# Minibinder variants against the acyl-CoA thioesterase YbgC

The target is the acyl-CoA thioesterase YbgC from Alphaproteobacteria.

Target sequence: MKFLDGQILDNSHIYSLRVHYEDTDIGGIVYHTKYLNFIERARSSLIRLLGFPAEKFLKLNQSIVVKNINISWYSPCSLGDCIFVKTNLIELKNASLYLQQVIFNEENNKKLASADVKLCFVNENMKVIKLPEKFSYVLKTNLPN

Starting minibinder sequence: GTFTLKAEVYAMNGKKYPAEAEMDTDKDLGDYIFHLNIDFDLKLDEDGKPKVKASLSLTKSKN

This is the structural model for those sequences.
């Protein structure tokens, strides 16, 4: 049983983490930009869980890259809190995908932040290229929308 | 007051880009929901190597 890369529950990817000192600023509150790191780790973990670790794309001089993030912060979280990122597939196109990523406090399910993320697949020249068919297939199969 | 957000923004393959956004706000941050939009401009530099530029827009709305 392997939880390092999170797990898929009810058509969503769930990635849990604990808030540590390095994540906090004044008064033990999680720094706003750290939430961007949390959702990035969740995306990387999801893609790895589906069989597409980043080093696989790197070997081919390809990458899944962020085109746009729209993030909103609703409530703070603090040192020692356990939080989780819930990732849903909103839309899958030939060369891009749209994710919604929402961060919750695990204890009370309070929404902390919500992000809409647009990703595209590129080669070494930053040219947008078609997603591998196997990647698109496993993504839709595991995260149906 | 001025609320300033300074970050290293992860755009591509773990690469980080320094970025900063700021806006005027009241001292009590609990009155507002903050929104950040980040757009990544994917292009090549003068040597033909990949270069990413991030544009940030920080706004607020009442809670």
């Amino acid at each position: 049983m392997k939880f390092l890369d999170g797990q898929i529950l009810d058509n969503s990817h769930i990635y849990s983490l604990r808030v540590h000192y390095e994540d906090t600023d004044i008064g033990g509150i999680v720094y706003h930009t750290k939430y961007l790191n949390f959702i990035e780790r969740a995306r990387s973990s999801l893609i790895r869980l589906l069989g597409f670790p980043a080093e696989k794309f790197l070997k081919l001089n390809q990458s899944i890259v962020v085109k746009n993030i729209n993030i909103s912060w609703y409530s703070p979280c603090s040192l020692g809190d356990c939080i989780f990122v819930k990732t849903n597939l909103i839309e899958l196109k030939n060369a891009s995908l749209y994710l919604q990523q929402v961060i919750f406090n695990e204890e009370n399910n309070k929404k902390l932040a919500s992000a809409d993320v647009k990703l595209c697949f590129v080669n070494e020249n930053m040219k947008v290229i078609k997603l591998p068919e196997k990647f698109s297939y496993v993504l839709k199969t595991n995260l149906p929308n | 007051g001025t609320f300033t957000l300074k970050a290293e923004v992860y755009a591509m393959n773990g690469k980080k880009y320094p970025a900063e956004a700021e806006m005027d706000t009241d001292k009590d941050l609990g009155d507002y929901i903050f929104h950040l939009n980040i757009d990544f401009d994917l292009k090549l530099d003068e040597d033909g190597k990949p270069k990413v530029k991030a544009s940030l827009s920080l706004t607020k709305s009442k809670n």

All structures and binding changes described here are computed predictions for each variant, not measurements.

## The third strand and the patch around target H32 and W73

Round 1 mutates the binder from F to L at position 34, in its third strand, and what this does, basically, is boost predicted binding. The phenylalanine holds target W73 only through a hydrogen bond between the two backbones. Leucine keeps that bond and also settles against target H32 and W73, so a branched aliphatic side chain seems to fit here better than a flat ring. The L34 variant becomes the parent sequence, on which further mutations are made.

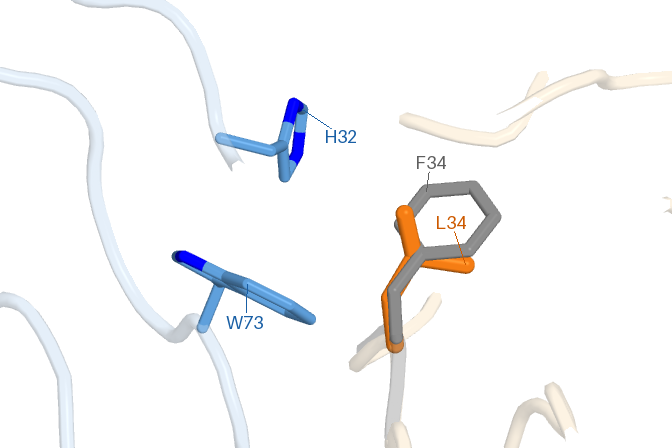
F to L at position 34, with the old side chain in gray, the new one in orange, and target H32 and W73 in blue. Only one of the repeated predictions is pictured each time, with dashes for its possible hydrogen bonds; the text follows the consensus of the predictions, so the two can differ.

In round 2, D to H at position 39, further along the same strand, is likely neutral for binding relative to the parent sequence. Aspartate hydrogen-bonds to target N68, whereas histidine only grazes target K67 and N68. That hydrogen bond apparently contributes little, as is common for polar contacts that compete with water. The parent sequence keeps D39.

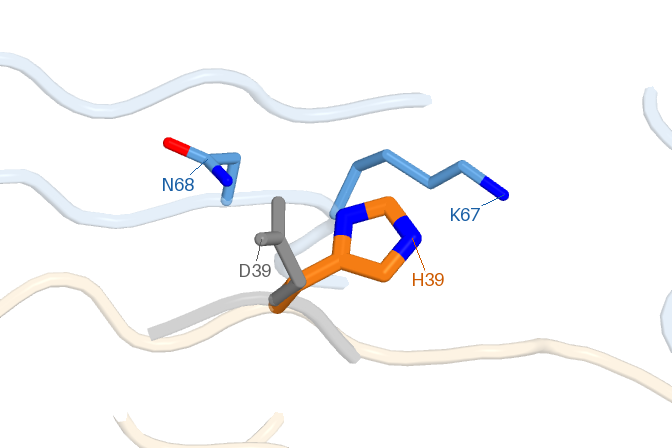
D to H at position 39, beside target K67 and N68.

Round 3 tries L to A at position 5, in the first strand, and by the model's reckoning this variant is a weaker binder than the parent sequence. Leucine rests against target H32, T33 and W73, while alanine makes no lasting contact with the target. A methyl group is presumably too short to cover this patch, so L5 stays.

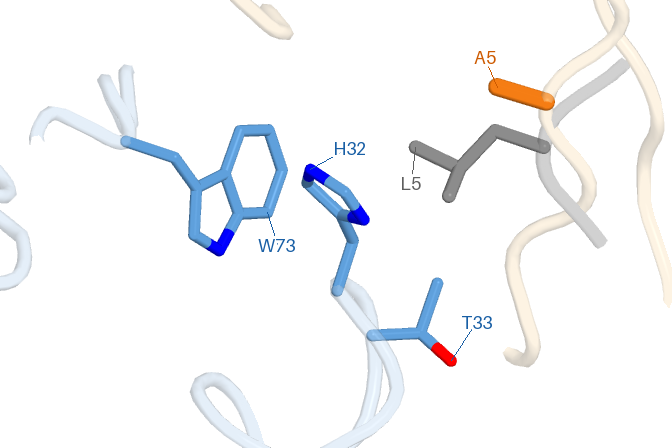
L to A at position 5, with target H32, T33 and W73.

Round 4 makes the mutation L to Y at position 34, and its basic effect is to reduce predicted binding. Tyrosine retains the main-chain hydrogen bond to target W73 but gives up leucine's packing against target H32 and W73. It resembles the original phenylalanine in this, which suggests that shape matters more here than sheer bulk. L34 is retained.

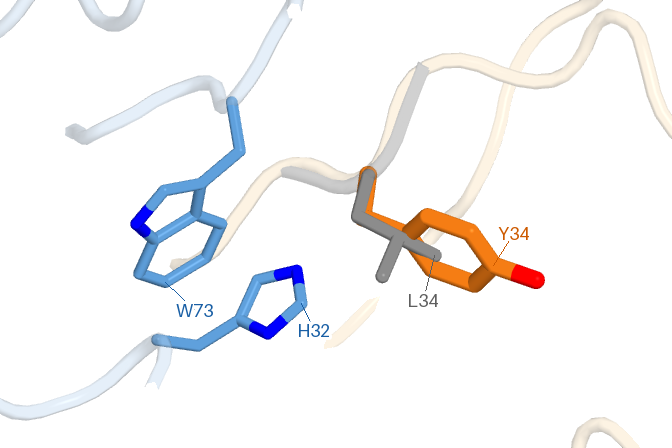
L to Y at position 34, next to target H32 and W73.

## The third strand opposite target I69

In round 5, I to M at position 38 probably makes no difference to binding. Isoleucine touches the target's L36 and I69, and its backbone hydrogen-bonds to target N68 and I69. The more flexible methionine preserves those bonds and still reaches target L36, but no longer lies against I69. That bit of packing looks dispensable, and the parent sequence is unchanged.

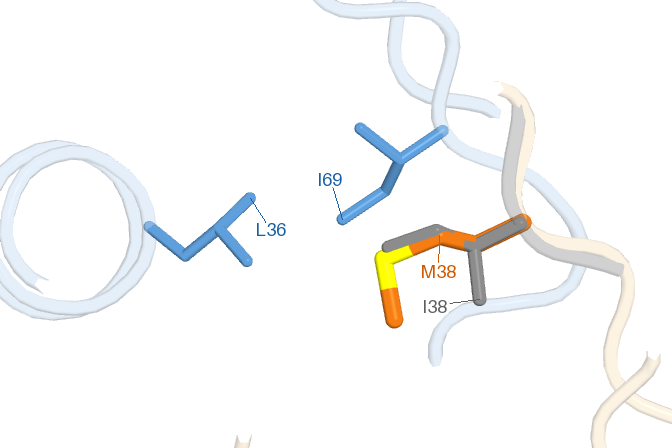
I to M at position 38, with target L36 and I69.

Round 6 goes larger, with I to W at position 38, and the model rates the variant as good a binder as the parent sequence. Like methionine, tryptophan keeps the backbone bonds and the contact with target L36 while losing the packing against target I69. With such different hydrophobic shapes tolerated, the main chain may be doing most of the work here. I38 remains.

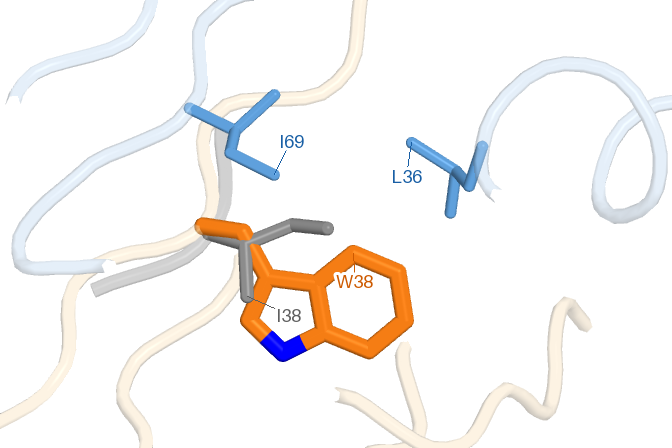
I to W at position 38, with target L36 and I69.

## The C-terminal loop

Round 7 introduces S to K at position 61, in the loop at the binder's C-terminal end, and what it does is raise predicted binding. Serine has no settled contact with the target, and lysine only brushes target Y74. The modelled pose also shifts: binder A11 meets target V65, binder M12 moves from V65 to target R43 and I47, and binder I38 and F40 each lose some packing. These contacts offer no clear explanation for the gain. K61 joins L34 in the parent sequence.

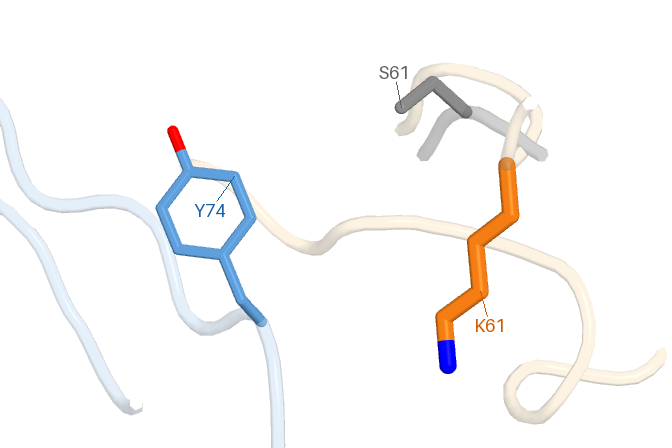
S to K at position 61 near target Y74, with the old binder laid onto the new pose.

## The first two strands and the loop between them

In round 8, A to V at position 11, in the first strand, is likely neutral compared with the parent sequence. Alanine already sits against target V65, and valine's extra methyl groups find no new partner. Next door, binder M12 lets go of target R43 and I47 with no net cost, so those contacts may count for little. The valine is not carried forward.

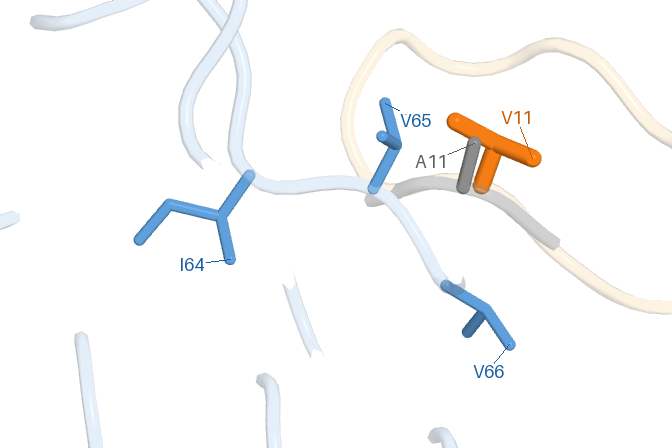
A to V at position 11, alongside target I64, V65 and V66.

Round 9 tests L to F at position 5, which the model judges a match for the parent sequence. Phenylalanine covers target H32, T33 and W73 as leucine does, and extends to the target's L36 as well. Set beside the alanine result, this suggests that the position needs enough hydrophobic bulk to span the patch, and that more buys nothing. Leucine stays.

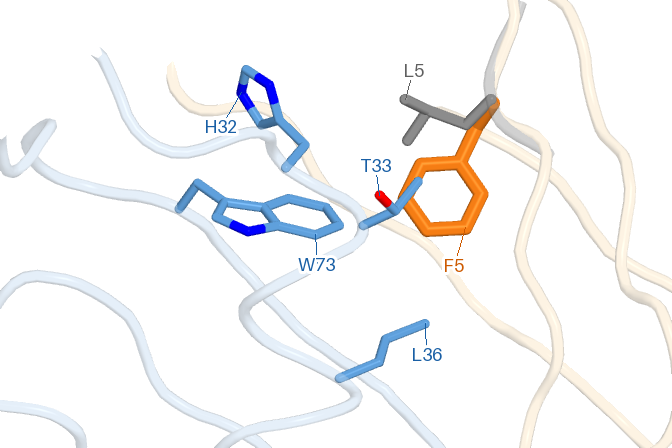
L to F at position 5, among target H32, T33, L36 and W73.

Round 10 changes M to I at position 12, in the loop after the first strand, and this essentially leaves predicted binding as it was. Methionine lies against target R43, I47 and I64, whereas isoleucine contacts target M126 instead. The loop seems able to trade one resting place for another of similar value. The parent sequence keeps M12.

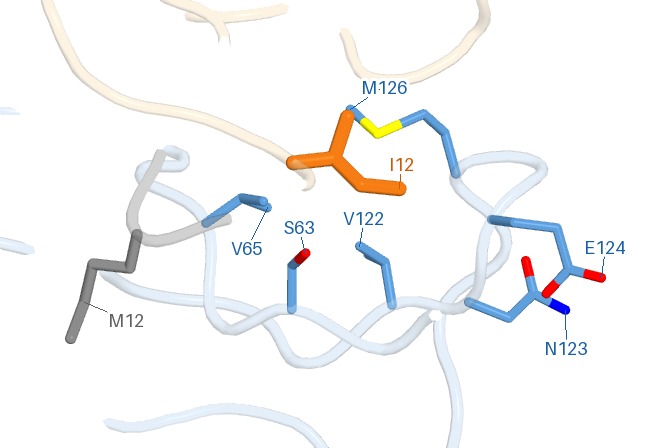
M to I at position 12, with the old binder laid onto the new pose and target residues including S63, V65, V122 and M126.

In round 11, Y to L at position 10, in the first strand, is expected to neither help nor hurt binding. Both side chains lean on target E40, so that contact evidently needs neither the ring nor its hydroxyl. Nearby, binder A11 parts from target V65, and binder M12 exchanges target R43 and I47 for M126. Y10 is kept.

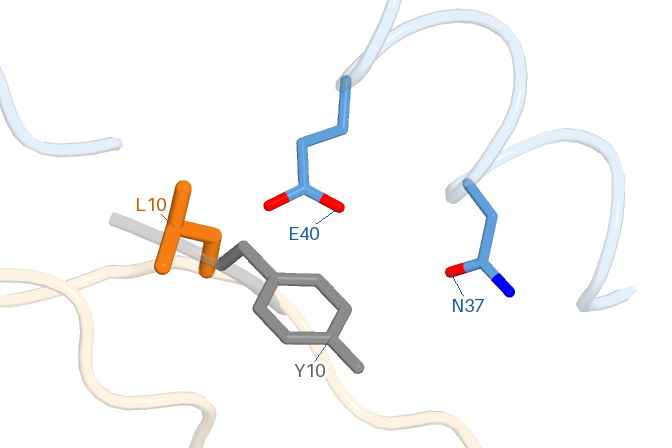
Y to L at position 10, near target N37 and E40.

Round 12 tries A to Q at position 11, and by the model's reckoning the variant binds more strongly than the parent sequence. Alanine reaches only target V65. Glutamine lies along both V65 and V66 and hydrogen-bonds to the backbone of V66. Main-chain groups along an exposed strand edge make good partners for an amide, and that bond, together with the longer reach, plausibly supplies what valine could not. Q11 is carried forward with L34 and K61.

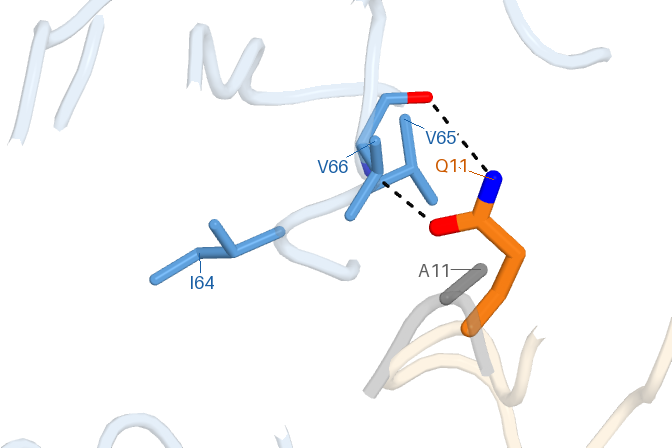
A to Q at position 11, alongside target I64, V65 and V66.

Round 13 is A to V at position 19, in the second strand, and it does basically nothing to predicted binding. Neither residue makes a stable contact with the target. Valine generally suits a strand better than alanine does, but any such benefit fails to show at the interface, and A19 stays.

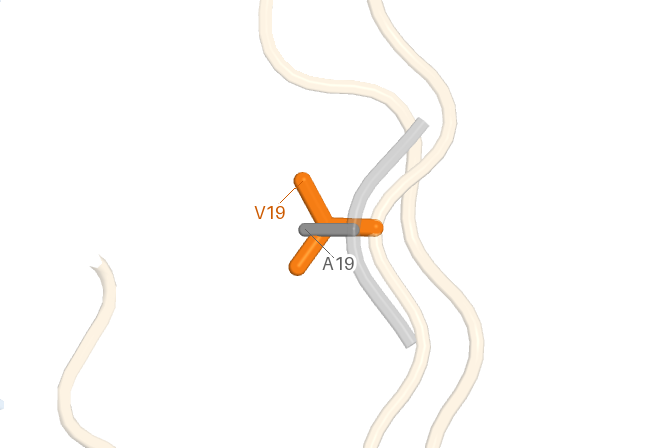
A to V at position 19, with no target residue close enough to be drawn.

In round 14, Q to W at position 11 is likely neutral for binding relative to the parent sequence. Tryptophan reproduces glutamine's packing against target V65 and V66 and its hydrogen bond to the V66 backbone, and adds a contact with target M126. Binder L42, meanwhile, loses touch with target V65. Amide and indole both carry an NH donor, which supports the idea that reaching and bonding to V66 is what counts. Q11 remains.

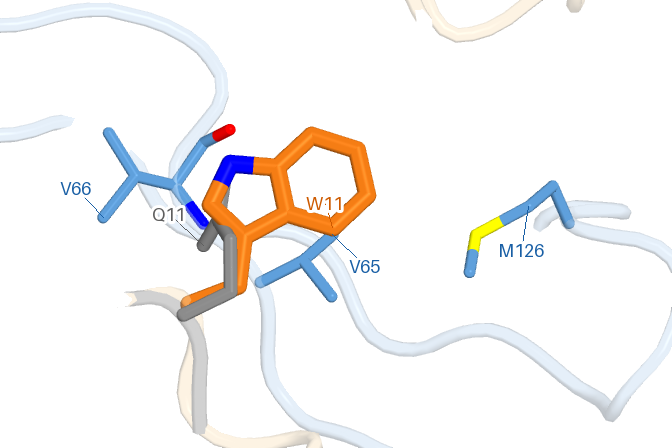
Q to W at position 11, with target V65, V66 and M126.

## The loop after the third strand

Round 15 reverses a charge with K to D at position 43, and the model puts this variant level with the parent sequence. Neither the lysine nor the aspartate engages the target in any sustained way, so charge at this loop position appears to matter little. The mutation is set aside.

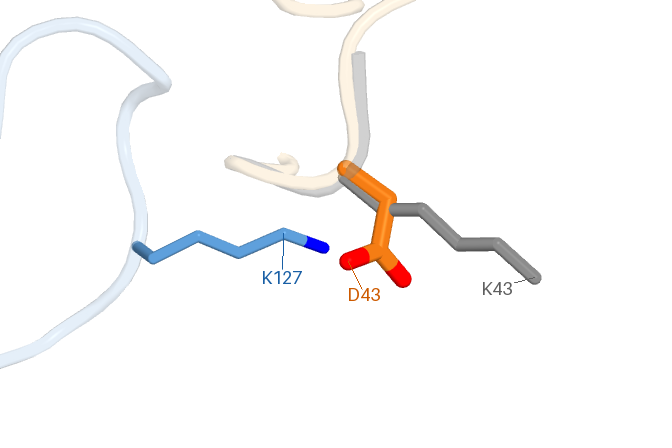
K to D at position 43, with target K127.

Round 16 changes L to F at position 42, in the same loop, and the upshot is unchanged predicted binding. Leucine nestles against target V65, K67 and C120. Phenylalanine keeps V65 and K67 but swaps C120 for target M126, while binder M12 picks up target S44. This largely nonpolar surface seems to accept either hydrophobic shape, and L42 is retained.

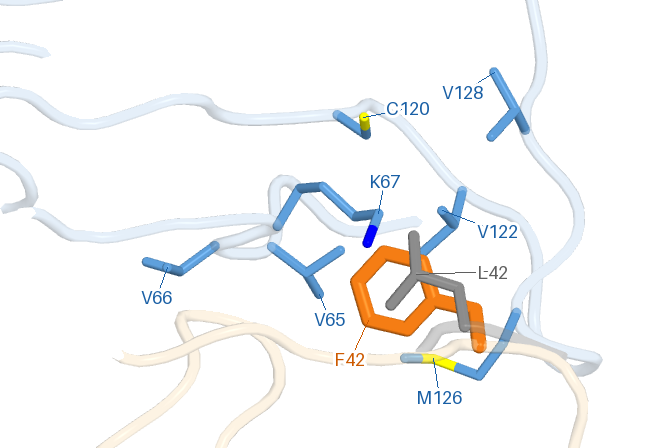
L to F at position 42, with target residues including V65, K67, C120 and M126.

## The target's strand edge and the area around its H32

In round 17, H to N at position 35, in the third strand, is probably of no consequence for binding. Histidine hydrogen-bonds to target S72, and asparagine does the same. The two place polar atoms at a similar distance from the backbone, which would explain why one can stand in for the other. H35 stays.

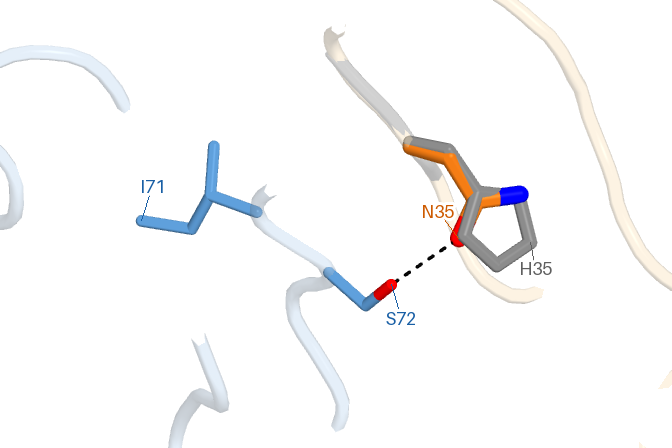
H to N at position 35, opposite target I71 and S72.

Round 18 tests F to V at position 3, in the first strand, and as the model sees it the variant binds as well as the parent sequence. Phenylalanine only skims target H32, and valine has no persistent contact at all. The ring presumably buries too little target surface to be missed. The parent sequence keeps F3.

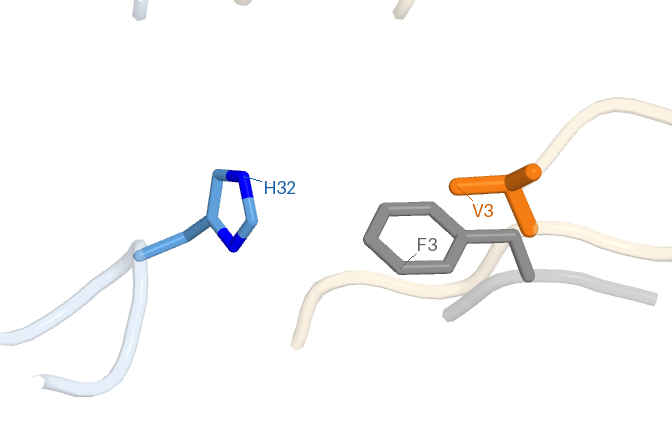
F to V at position 3, near target H32.

Round 19 introduces D to W at position 39, and what this does is leave predicted binding where it was. In the current parent sequence, aspartate forms a salt bridge with target K67 as well as its hydrogen bond to target N68. Tryptophan replaces both with packing against N68, and binder L42 slips off target C120. As with histidine, the polar contacts appear expendable, though the new packing may partly compensate. D39 is kept.

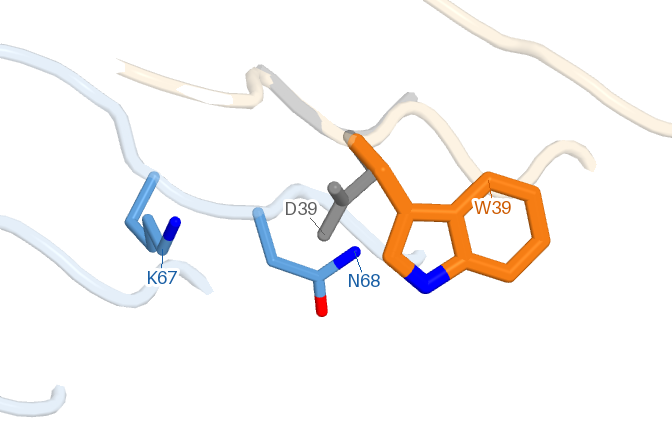
D to W at position 39, beside target K67 and N68.

## The whole interface

The best design overall is the variant from round 12, which combines F to L at position 34, S to K at position 61 and A to Q at position 11. It is predicted to bind far better than the starting sequence, and its interface is modelled with confidence.

Final sequence: GTFTLKAEVYQMNGKKYPAEAEMDTDKDLGDYILHLNIDFDLKLDEDGKPKVKASLSLTKKKN

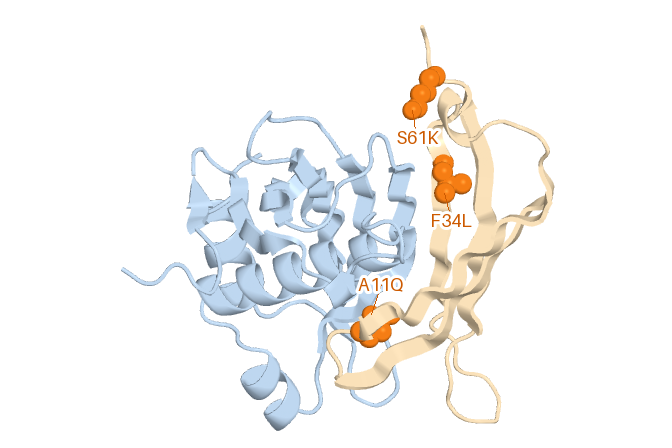
The final complex, with the target in pale blue, the binder in pale orange, and the side chains that differ from the start as orange spheres.

The predictions favor a binder that pairs a strand with the target's strand from K67 to W73. Binder L34, L36, I38 and F40 supply the main-chain hydrogen bonds, to target W73, I71, I69 and K67 respectively. Between them, binder H35, N37 and D39 add polar contacts, although position 35 also accepts asparagine and position 39 can do without its charge.

At one end of this pairing, the predictions favor hydrophobic cover for target H32 and W73, with leucine at binder position 34 and leucine or phenylalanine at position 5. At the other end, they favor a side chain at position 11 that can reach the backbone of target V66 and hydrogen-bond to it, as glutamine and tryptophan do. Binder positions 12, 38 and 42 accept each of the hydrophobic residues tried, and lysine is preferred to serine at position 61, for reasons the contacts leave open.

The choices to avoid, on these predictions, are phenylalanine or tyrosine at position 34, a side chain as small as alanine at position 5, and short nonpolar residues at position 11. Where a hydrophobic side chain already packs well, making it larger brings no expected gain in binding.